Antibody Fv variants against a STAS domain-containing protein

Target, a STAS domain-containing protein: MNASRPVVTLDGDTLSVSGVIDPLTVVSVRQEGEKWIRASKTDLQVDLSAMGTAHSVVLSLLLCWHRLAVARSQALRFTGVSERLNSLAALSGLDRHLPGFSFQSSPENLHQS

Starting Fv, with VH and VL each numbered sequentially: VH: QVQLQESGPGLVKPSETLSLTCTVSGFSVTNAPLHWVRQAPGKGLEWLGVIYIEGQIHYNTPFTSRLTISVDTSKNQFSLKLSSVTAADTAVYYCARQAPGFRVHWGQGTLVTVSS VL: EIVLTQSPDFQSVTPKEKVTITCRASQSVNTNLHWYQQKPDQSPKLLIKHASTLMSGIPSRFSGSGSGTDFTLTINSLEAEDAATYYCQQTFSEPWTFGQGTKLEIK

Computed backbone of the complex, before any changes:
Amino acid sequence: MNASRPVVTLDGDTLSVSGVIDPLTVVSVRQEGEKWIRASKTDLQVDLSAMGTAHSVVLSLLLCWHRLAVARSQALRFTGVSERLNSLAALSGLDRHLPGFSFQSSPENLHQS
Amino acid sequence: QVQLQESGPGLVKPSETLSLTCTVSGFSVTNAPLHWVRQAPGKGLEWLGVIYIEGQIHYNTPFTSRLTISVDTSKNQFSLKLSSVTAADTAVYYCARQAPGFRVHWGQGTLVTVSS
Amino acid sequence: EIVLTQSPDFQSVTPKEKVTITCRASQSVNTNLHWYQQKPDQSPKLLIKHASTLMSGIPSRFSGSGSGTDFTLTINSLEAEDAATYYCQQTFSEPWTFGQGTKLEIK
């Protein structure tokens, strides 16, 4: 069943991610995103809002896309970054390397609001 | 052309179960997150819950014990059941699809009145 | 739960004037803040995604700004058709929440 297979698409200047990226799918998703980045001549917004449950392996994939874009003098800005994904990035210090991530939760803010 | 259309009874008696179906055309129900949102007459919008592409379902906290969201892929539909309804559950109910790139497609909404 | 507080609740506005609506979140939502327009008996219509990205087909008189906790929707030169209720929505942390709404009417 392919209903949960992750998909990466480019529409205008927006590279969109949907579905769940896990260790079994991360390489193919990385390669497909790299194909789109190489085909583009413009800075891109990378929209993560339709991505399912975040796994930490996603961070390595996003860093690879960022590094490819930098090597091509191309900016990527990540949008739709969930609280979970932002927290995973902050724990590993990657949030400062991925434009559009920020540490939005503190120990006080992780309690029920 | 993407279309979402809510259907179900417009009147439900208190303590019974409110049951709605969202029929989707123009895309598969399995390729984007699907949401239920409601709006009481003259009031603001209230998010009820979501089913993600991978099948994971999350409910808004007050509804965890009463709300069930499900998908029927063969009919390209997703559904809402809300048990033990009261007058406070009277609202327009919307289904919504969160397409990639955060493009949100809304159904037209259906009014459900909870009354004796 | 993240509470979104809009200001003002209601505003009566003369056409061609600049309108500013604010949305303040009880804690940071990064840029996961969206603006909707809703006219009577209609579904909400997404105007701006991710704080500042204007949706295709939305007039350029609409703009959005902000990040973290403080967000602004601006209508630079109000048209009569802009009379509606406006909602902010955050999608940073579940449960996803909406502001209470801002109703704009034409004088």

All structures and outcomes described here are computational predictions, assessed at the interface, and none is measured.

Round 1. VL H50Q + F92Y scores far above the starting design and becomes the current lead. VL Tyr92 keeps the phenylalanine's packing against target Ser82, Glu83 and Asn86 and its backbone hydrogen bond with Glu83, while adding contact with Val81 and a hydrogen bond to Gln104. VL Gln50 still rests on target Thr79 but gives up the histidine's bond to Asp47. Elsewhere, VH Tyr52 gains target Met51 and Gly52, VH Gln56 replaces VH Glu54 at the backbone of target Thr53, and VL Lys49 loses its salt bridge with target Asp47. The tyrosine's added contacts may drive the gain, but neither mutation is tested alone.

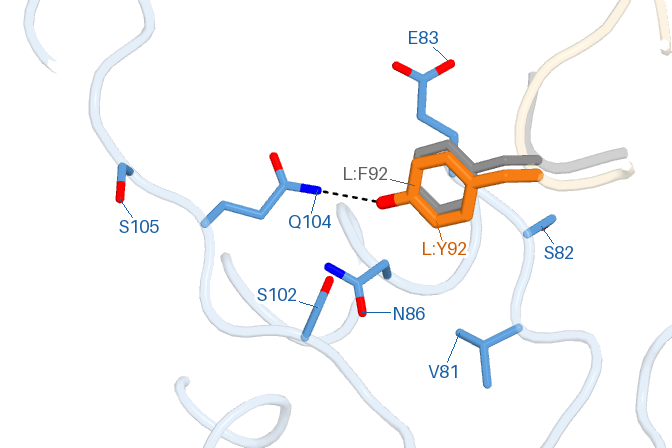
VL F92Y beside target Val81, Ser82, Glu83, Asn86 and Gln104, with the old side chain gray, the new one orange and target residues blue. These views use one predicted model apiece and draw its polar contacts as dashes; the text counts only contacts that most of the models share.

Round 2. VH E54A scores far below the current lead. The CDR-H2 glutamate lies against target loop residues Ser4, Gly19 and Val20, whereas the alanine variant cannot be placed reliably on the target. With no new contacts to compare, the cause remains unclear.

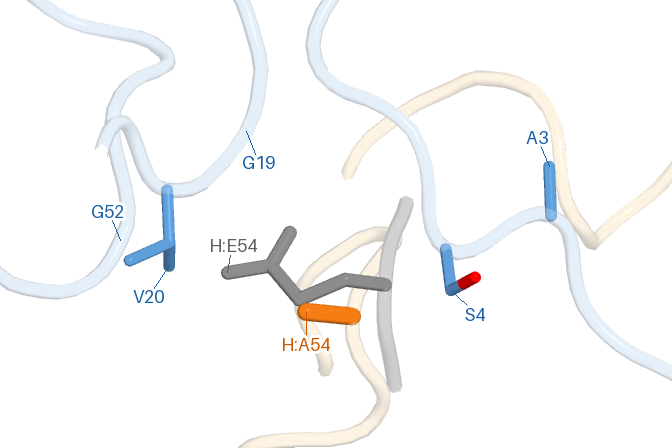
VH E54A, superimposed on the earlier pose, near target Ser4, Gly19 and Val20.

Round 3. With VH P100Q, the design falls far below the current lead. The CDR-H3 proline only grazes target strand residues Thr9, Asp11 and Ser16, and glutamine adds a hydrogen bond to Thr9. The contacts therefore do not explain the loss; proline's restricted backbone may help shape the loop.

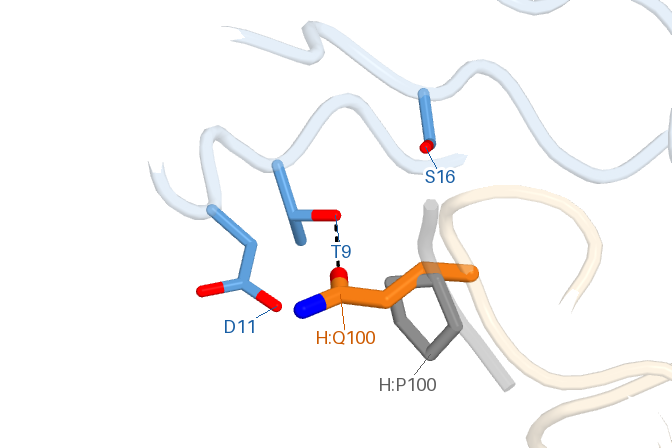
VH P100Q with target Thr9, Asp11 and Ser16.

Round 4. VL N32Q + Y92F scores far below the current lead. VL Asn32, in CDR-L1, sits against target Gly80 and hydrogen-bonds to the Val81 backbone, while VL Tyr92, in CDR-L3, covers the adjoining residues and reaches target Gln104. The variant yields no dependable model of the complex. Glutamine may be too long for the backbone bond, and phenylalanine lacks tyrosine's hydroxyl, but their effects cannot be separated.

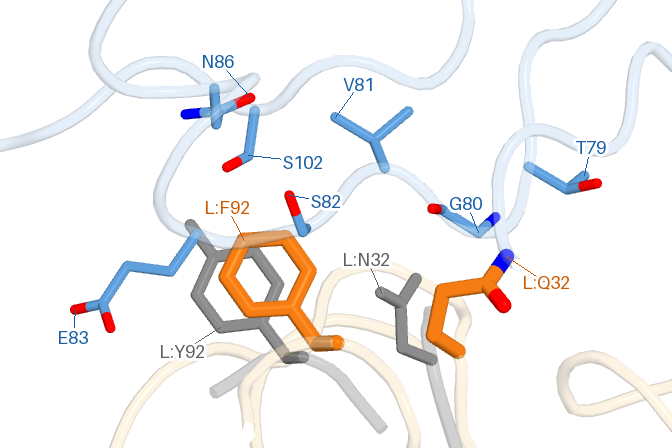
VL N32Q + Y92F, overlaid on the earlier pose, beside target Gly80, Val81, Ser82, Glu83 and Asn86.

Round 5. VH F102Y puts the design far below the current lead. Both CDR-H3 residues hydrogen-bond to target Asp47 through their backbone, and tyrosine adds packing against target Ser49. No lost contact accounts for the drop, although bringing a hydroxyl into the interface without a partner could be costly.

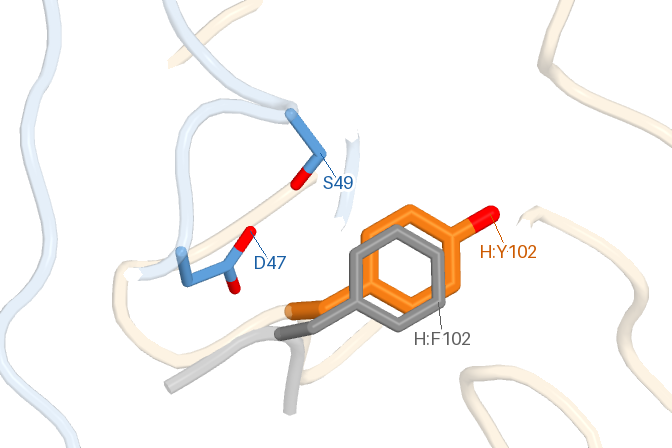
VH F102Y next to target Asp47 and Ser49.

Round 6. VH E54G scores above the current lead and is carried forward. The glutamate's packing against target Ser4, Gly19 and Val20 gives way to a faint contact with Ser4, so added contact is not the explanation. Nor is small size alone, given the result for alanine. Glycine may allow CDR-H2 a backbone conformation that other residues disfavor.

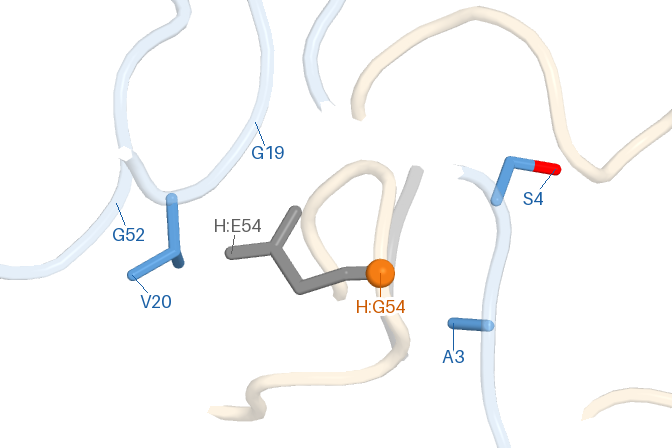
VH E54G near target Ser4, Gly19 and Val20.

Round 7. VH N31G + VL Q50H scores about level with the current lead and is not adopted. Neither asparagine nor glycine at VH position 31, in CDR-H1, makes lasting contact with the target. In CDR-L2, VL Gln50 only brushes target Asp47, Thr79 and Gly80, whereas histidine hydrogen-bonds to Asp47 and packs against Thr79. The backbone of VH Phe102 meanwhile loses its own bond to that aspartate, so the changes may offset each other.

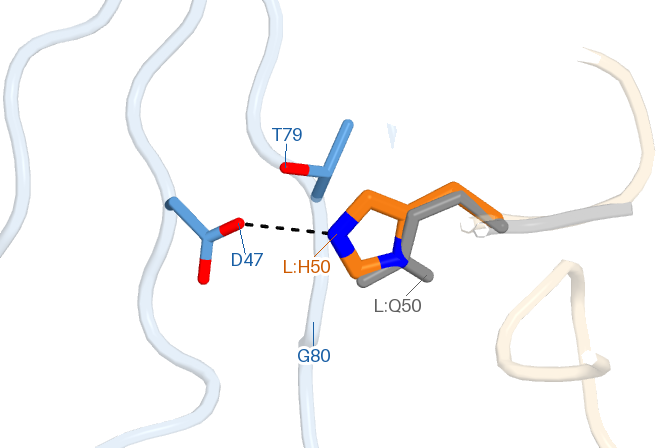
VL Q50H with target Asp47, Thr79 and Gly80.

Round 8. VH A99G + VL Q50H scores below the current lead. VL His50 again replaces the glutamine's glancing contacts with a bond to target Asp47 and packing against Thr79. VH position 99 has no persistent target contact with either residue, yet target Thr53 loses its packing with VH Gln56 and its hydrogen bond with VH His58. Glycine may loosen CDR-H3 and indirectly disturb CDR-H2, although that mutation is not isolated.

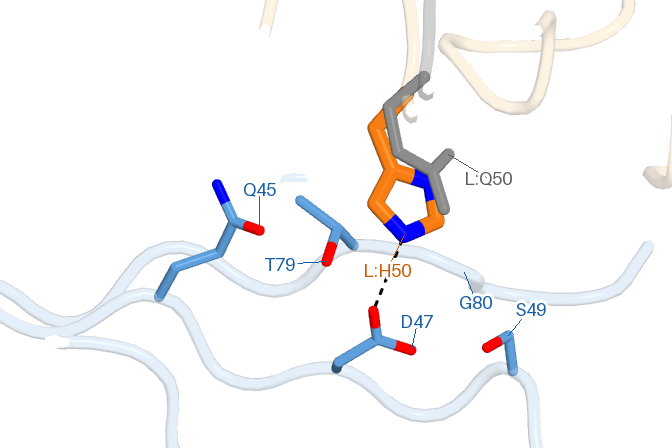
VL Q50H among target Gln45, Asp47, Ser49, Thr79 and Gly80.

Round 9. The score for VH Q98L lies far below that of the current lead. The CDR-H3 glutamine hydrogen-bonds to both the backbone and side chain of target Ser49; leucine can do neither and merely skims Ser49 and Ala50. VH Phe102 gains packing against that serine, but VH Tyr52 loses target Ala50 and Met51, and VH Gln56 loses its bond to the target Thr53 backbone. The glutamine's amide thus appears to anchor this target loop against VH.

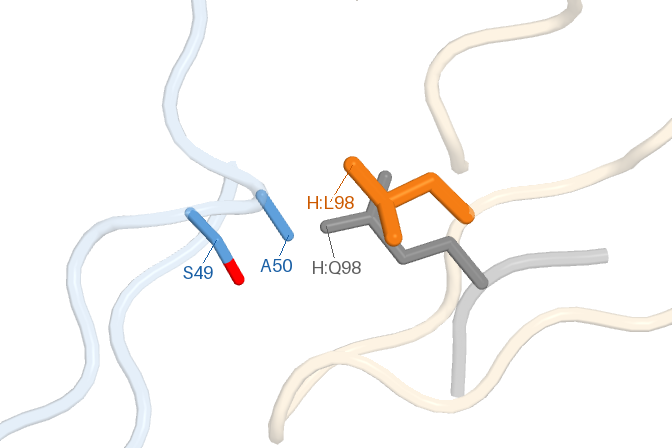
VH Q98L beside target Ser49 and Ala50.

Round 10. VH Y52Q + I53S scores far below the current lead. In CDR-H2, VH Tyr52 lies across target Ala50, Met51 and Gly52, and VH Ile53 covers target Ser18 and Gly19. After the mutations, the placement of the Fv is uncertain. Smaller, more polar side chains probably cover this backbone-rich surface poorly, though either change could dominate.

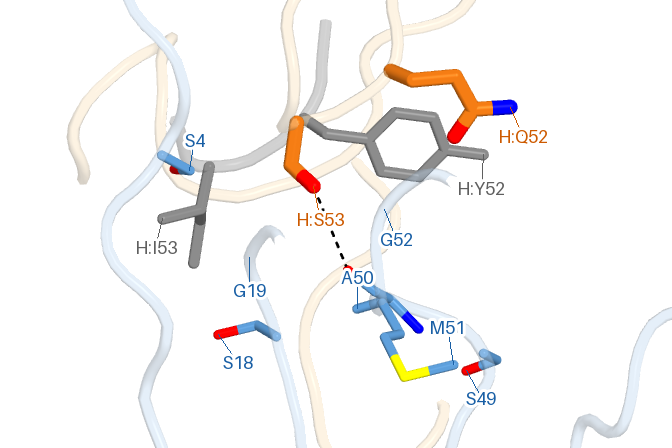
VH Y52Q + I53S with target Ser18, Gly19, Ala50, Met51 and Gly52.

Round 11. With VH T30S + G54W, the score drops far below the current lead. VH Thr30 and VH Gly54 each lightly touch target Ser4. In the variant, VH Ser30 has no stable contact and the Fv docks differently, with VH Trp54 against target Arg67 and Val70, outside the original site. The indole may be too bulky for the original arrangement, but a contribution from the serine cannot be excluded.

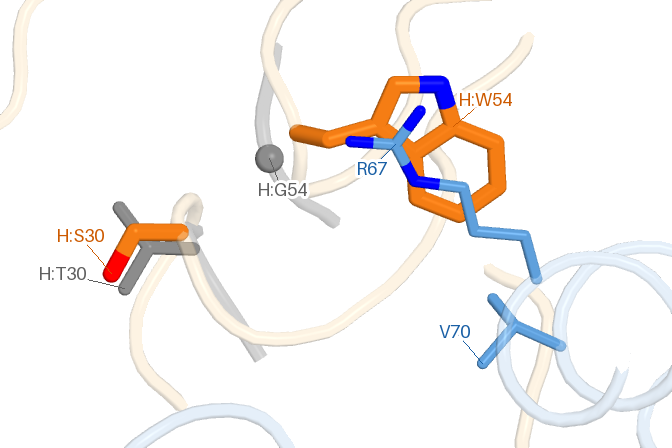
VH T30S + G54W with target Arg67 and Val70, the earlier binder superimposed on the new pose.

Round 12. VH P100E scores far below the current lead. Proline makes only marginal contact with target Thr9 and Ser16, and the glutamate variant has no reliably predicted binding mode. A negative charge near target Asp11 and Asp47 may be unfavorable. However, neutral glutamine also fares poorly here, which suggests that the proline itself matters.

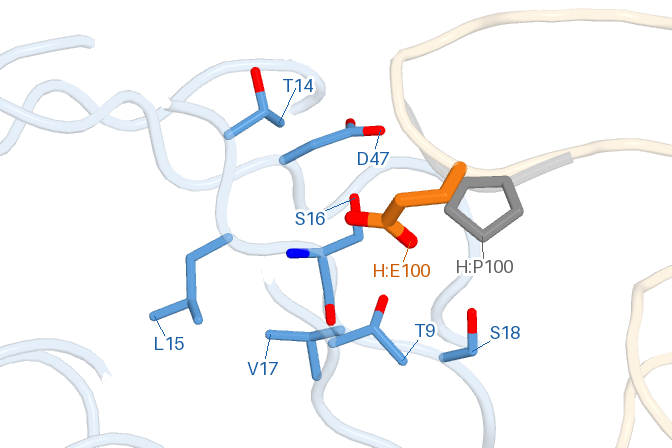
VH P100E, placed on the earlier pose, near target Thr9, Ser16, Ser18 and Asp47.

Round 13. VH G54H + R103N comes in far below the current lead. VH His54 packs against target Ser4, which glycine scarcely reaches, but VH Asn103 has no lasting contact to replace the arginine's salt bridge with target Asp11. The Fv shifts, and target Thr53 loses its packing with VH Gln56 and its bond with VH His58. Removal of the charge pair is a plausible cause, as is replacement of the glycine.

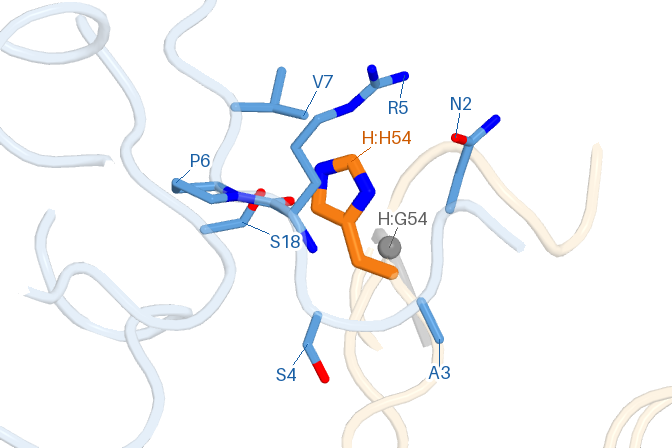
VH G54H near target Ala3, Ser4, Arg5 and Ser18, the earlier binder overlaid on the new pose.

Round 14. VH I53N + G54Y scores far below the current lead. The isoleucine's packing against target Ser18 and Gly19 disappears, along with the glycine's slight contact with Ser4. The Fv settles differently, with VH Tyr54 against target Arg67 and VH Asn53 just reaching target Val70. The resemblance to round 11 suggests that large aromatics at VH position 54 suit the original site poorly, though the loss of isoleucine may also count.

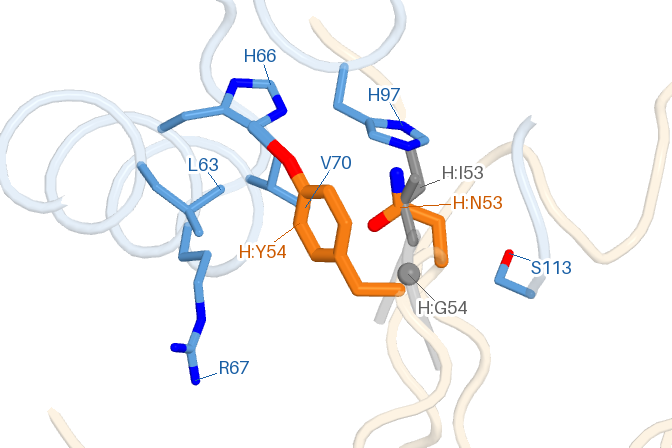
VH I53N + G54Y near target His66, Arg67 and Val70, the earlier binder placed on the new pose.

Round 15. VH Y52F + VL Q50H scores above the current lead and replaces it. VH Phe52 retains the tyrosine's packing against target Ala50, Met51 and Gly52, suggesting that the ring suffices there. VL His50 turns the glutamine's marginal contacts into a bond to target Asp47 and packing against Thr79, while VH Phe102 loses its backbone bond to that aspartate. Packing is also gained between VH His58 and target Thr53, and between VL Tyr92 and target Asn86. The pairs containing VL Q50H in rounds 7 and 8 bring no gain, which points toward the phenylalanine or the combination without isolating either mutation.

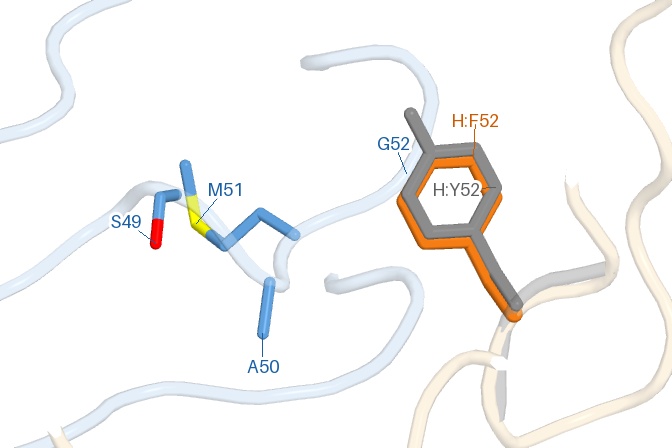
VH Y52F beside target Ser49, Ala50, Met51 and Gly52.

Round 16. VH H58Y scores roughly on a par with the current lead, which is retained. The CDR-H2 histidine packs against and hydrogen-bonds to target Thr53; tyrosine instead bonds to the target Gly52 backbone and to Arg84, against which it also rests. VL Glu94 gains a salt bridge with that arginine and VH Thr30 meets target Ala3, but VH Gln56 loses target Val20 and its bonds to Thr53. One polar network appears to replace another of similar value.

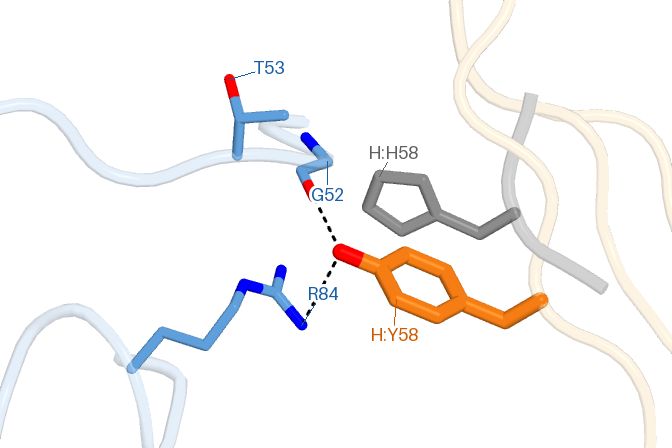
VH H58Y with target Gly52, Thr53 and Arg84.

The best design overall is that of round 15, which scores far above the start and has a confidently predicted interface. It carries VH Y52F + E54G and VL F92Y, with VL position 50 back at its starting histidine.

Final Fv: VH: QVQLQESGPGLVKPSETLSLTCTVSGFSVTNAPLHWVRQAPGKGLEWLGVIFIGGQIHYNTPFTSRLTISVDTSKNQFSLKLSSVTAADTAVYYCARQAPGFRVHWGQGTLVTVSS VL: EIVLTQSPDFQSVTPKEKVTITCRASQSVNTNLHWYQQKPDQSPKLLIKHASTLMSGIPSRFSGSGSGTDFTLTINSLEAEDAATYYCQQTYSEPWTFGQGTKLEIK

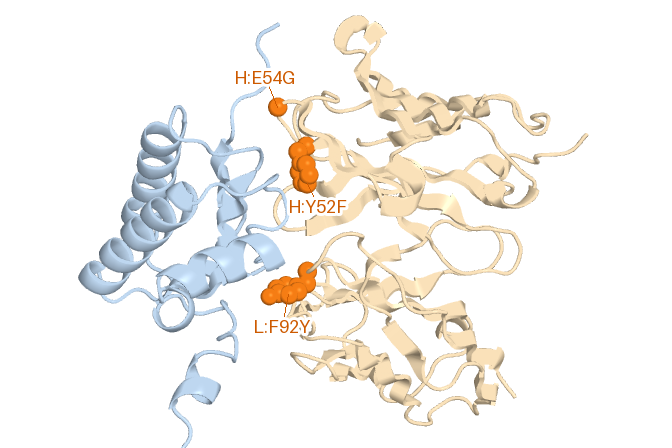
The whole final complex, with the target pale blue, the binder pale orange and side chains that differ from the start as orange spheres.

The predictions favor a binder that holds the target loop from Ser49 to Thr53 with an aromatic ring at VH position 52 and hydrogen-bonding side chains at VH Gln56, VH His58 and VH Gln98; tyrosine is tolerated at VH position 58. Along the target strands, they favor hydrophobic VH Ile53 over Ser18 and neighboring Gly19, the VH Gly101 backbone at Ser16, and positively charged VH Arg103 opposite Asp11. VL supplies an aromatic, Tyr92, across target Val81 to Glu83 and Asn86. It also supplies compact polar groups: VL Asn30 and VL Asn32 for the target backbone, VL His50 for target Asp47 and VL Ser93 for target Glu83.

Glycine at VH position 54, proline at 100 and phenylalanine at 102 are preferred despite little direct contact, so an added contact need not improve predicted binding. The predictions disfavor replacing these residues or making VH Gln98 nonpolar. On the less direct evidence of paired mutations, they also disfavor bulky rings at VH position 54, smaller polar residues at VH positions 52 and 53, and loss of the charge on VH Arg103.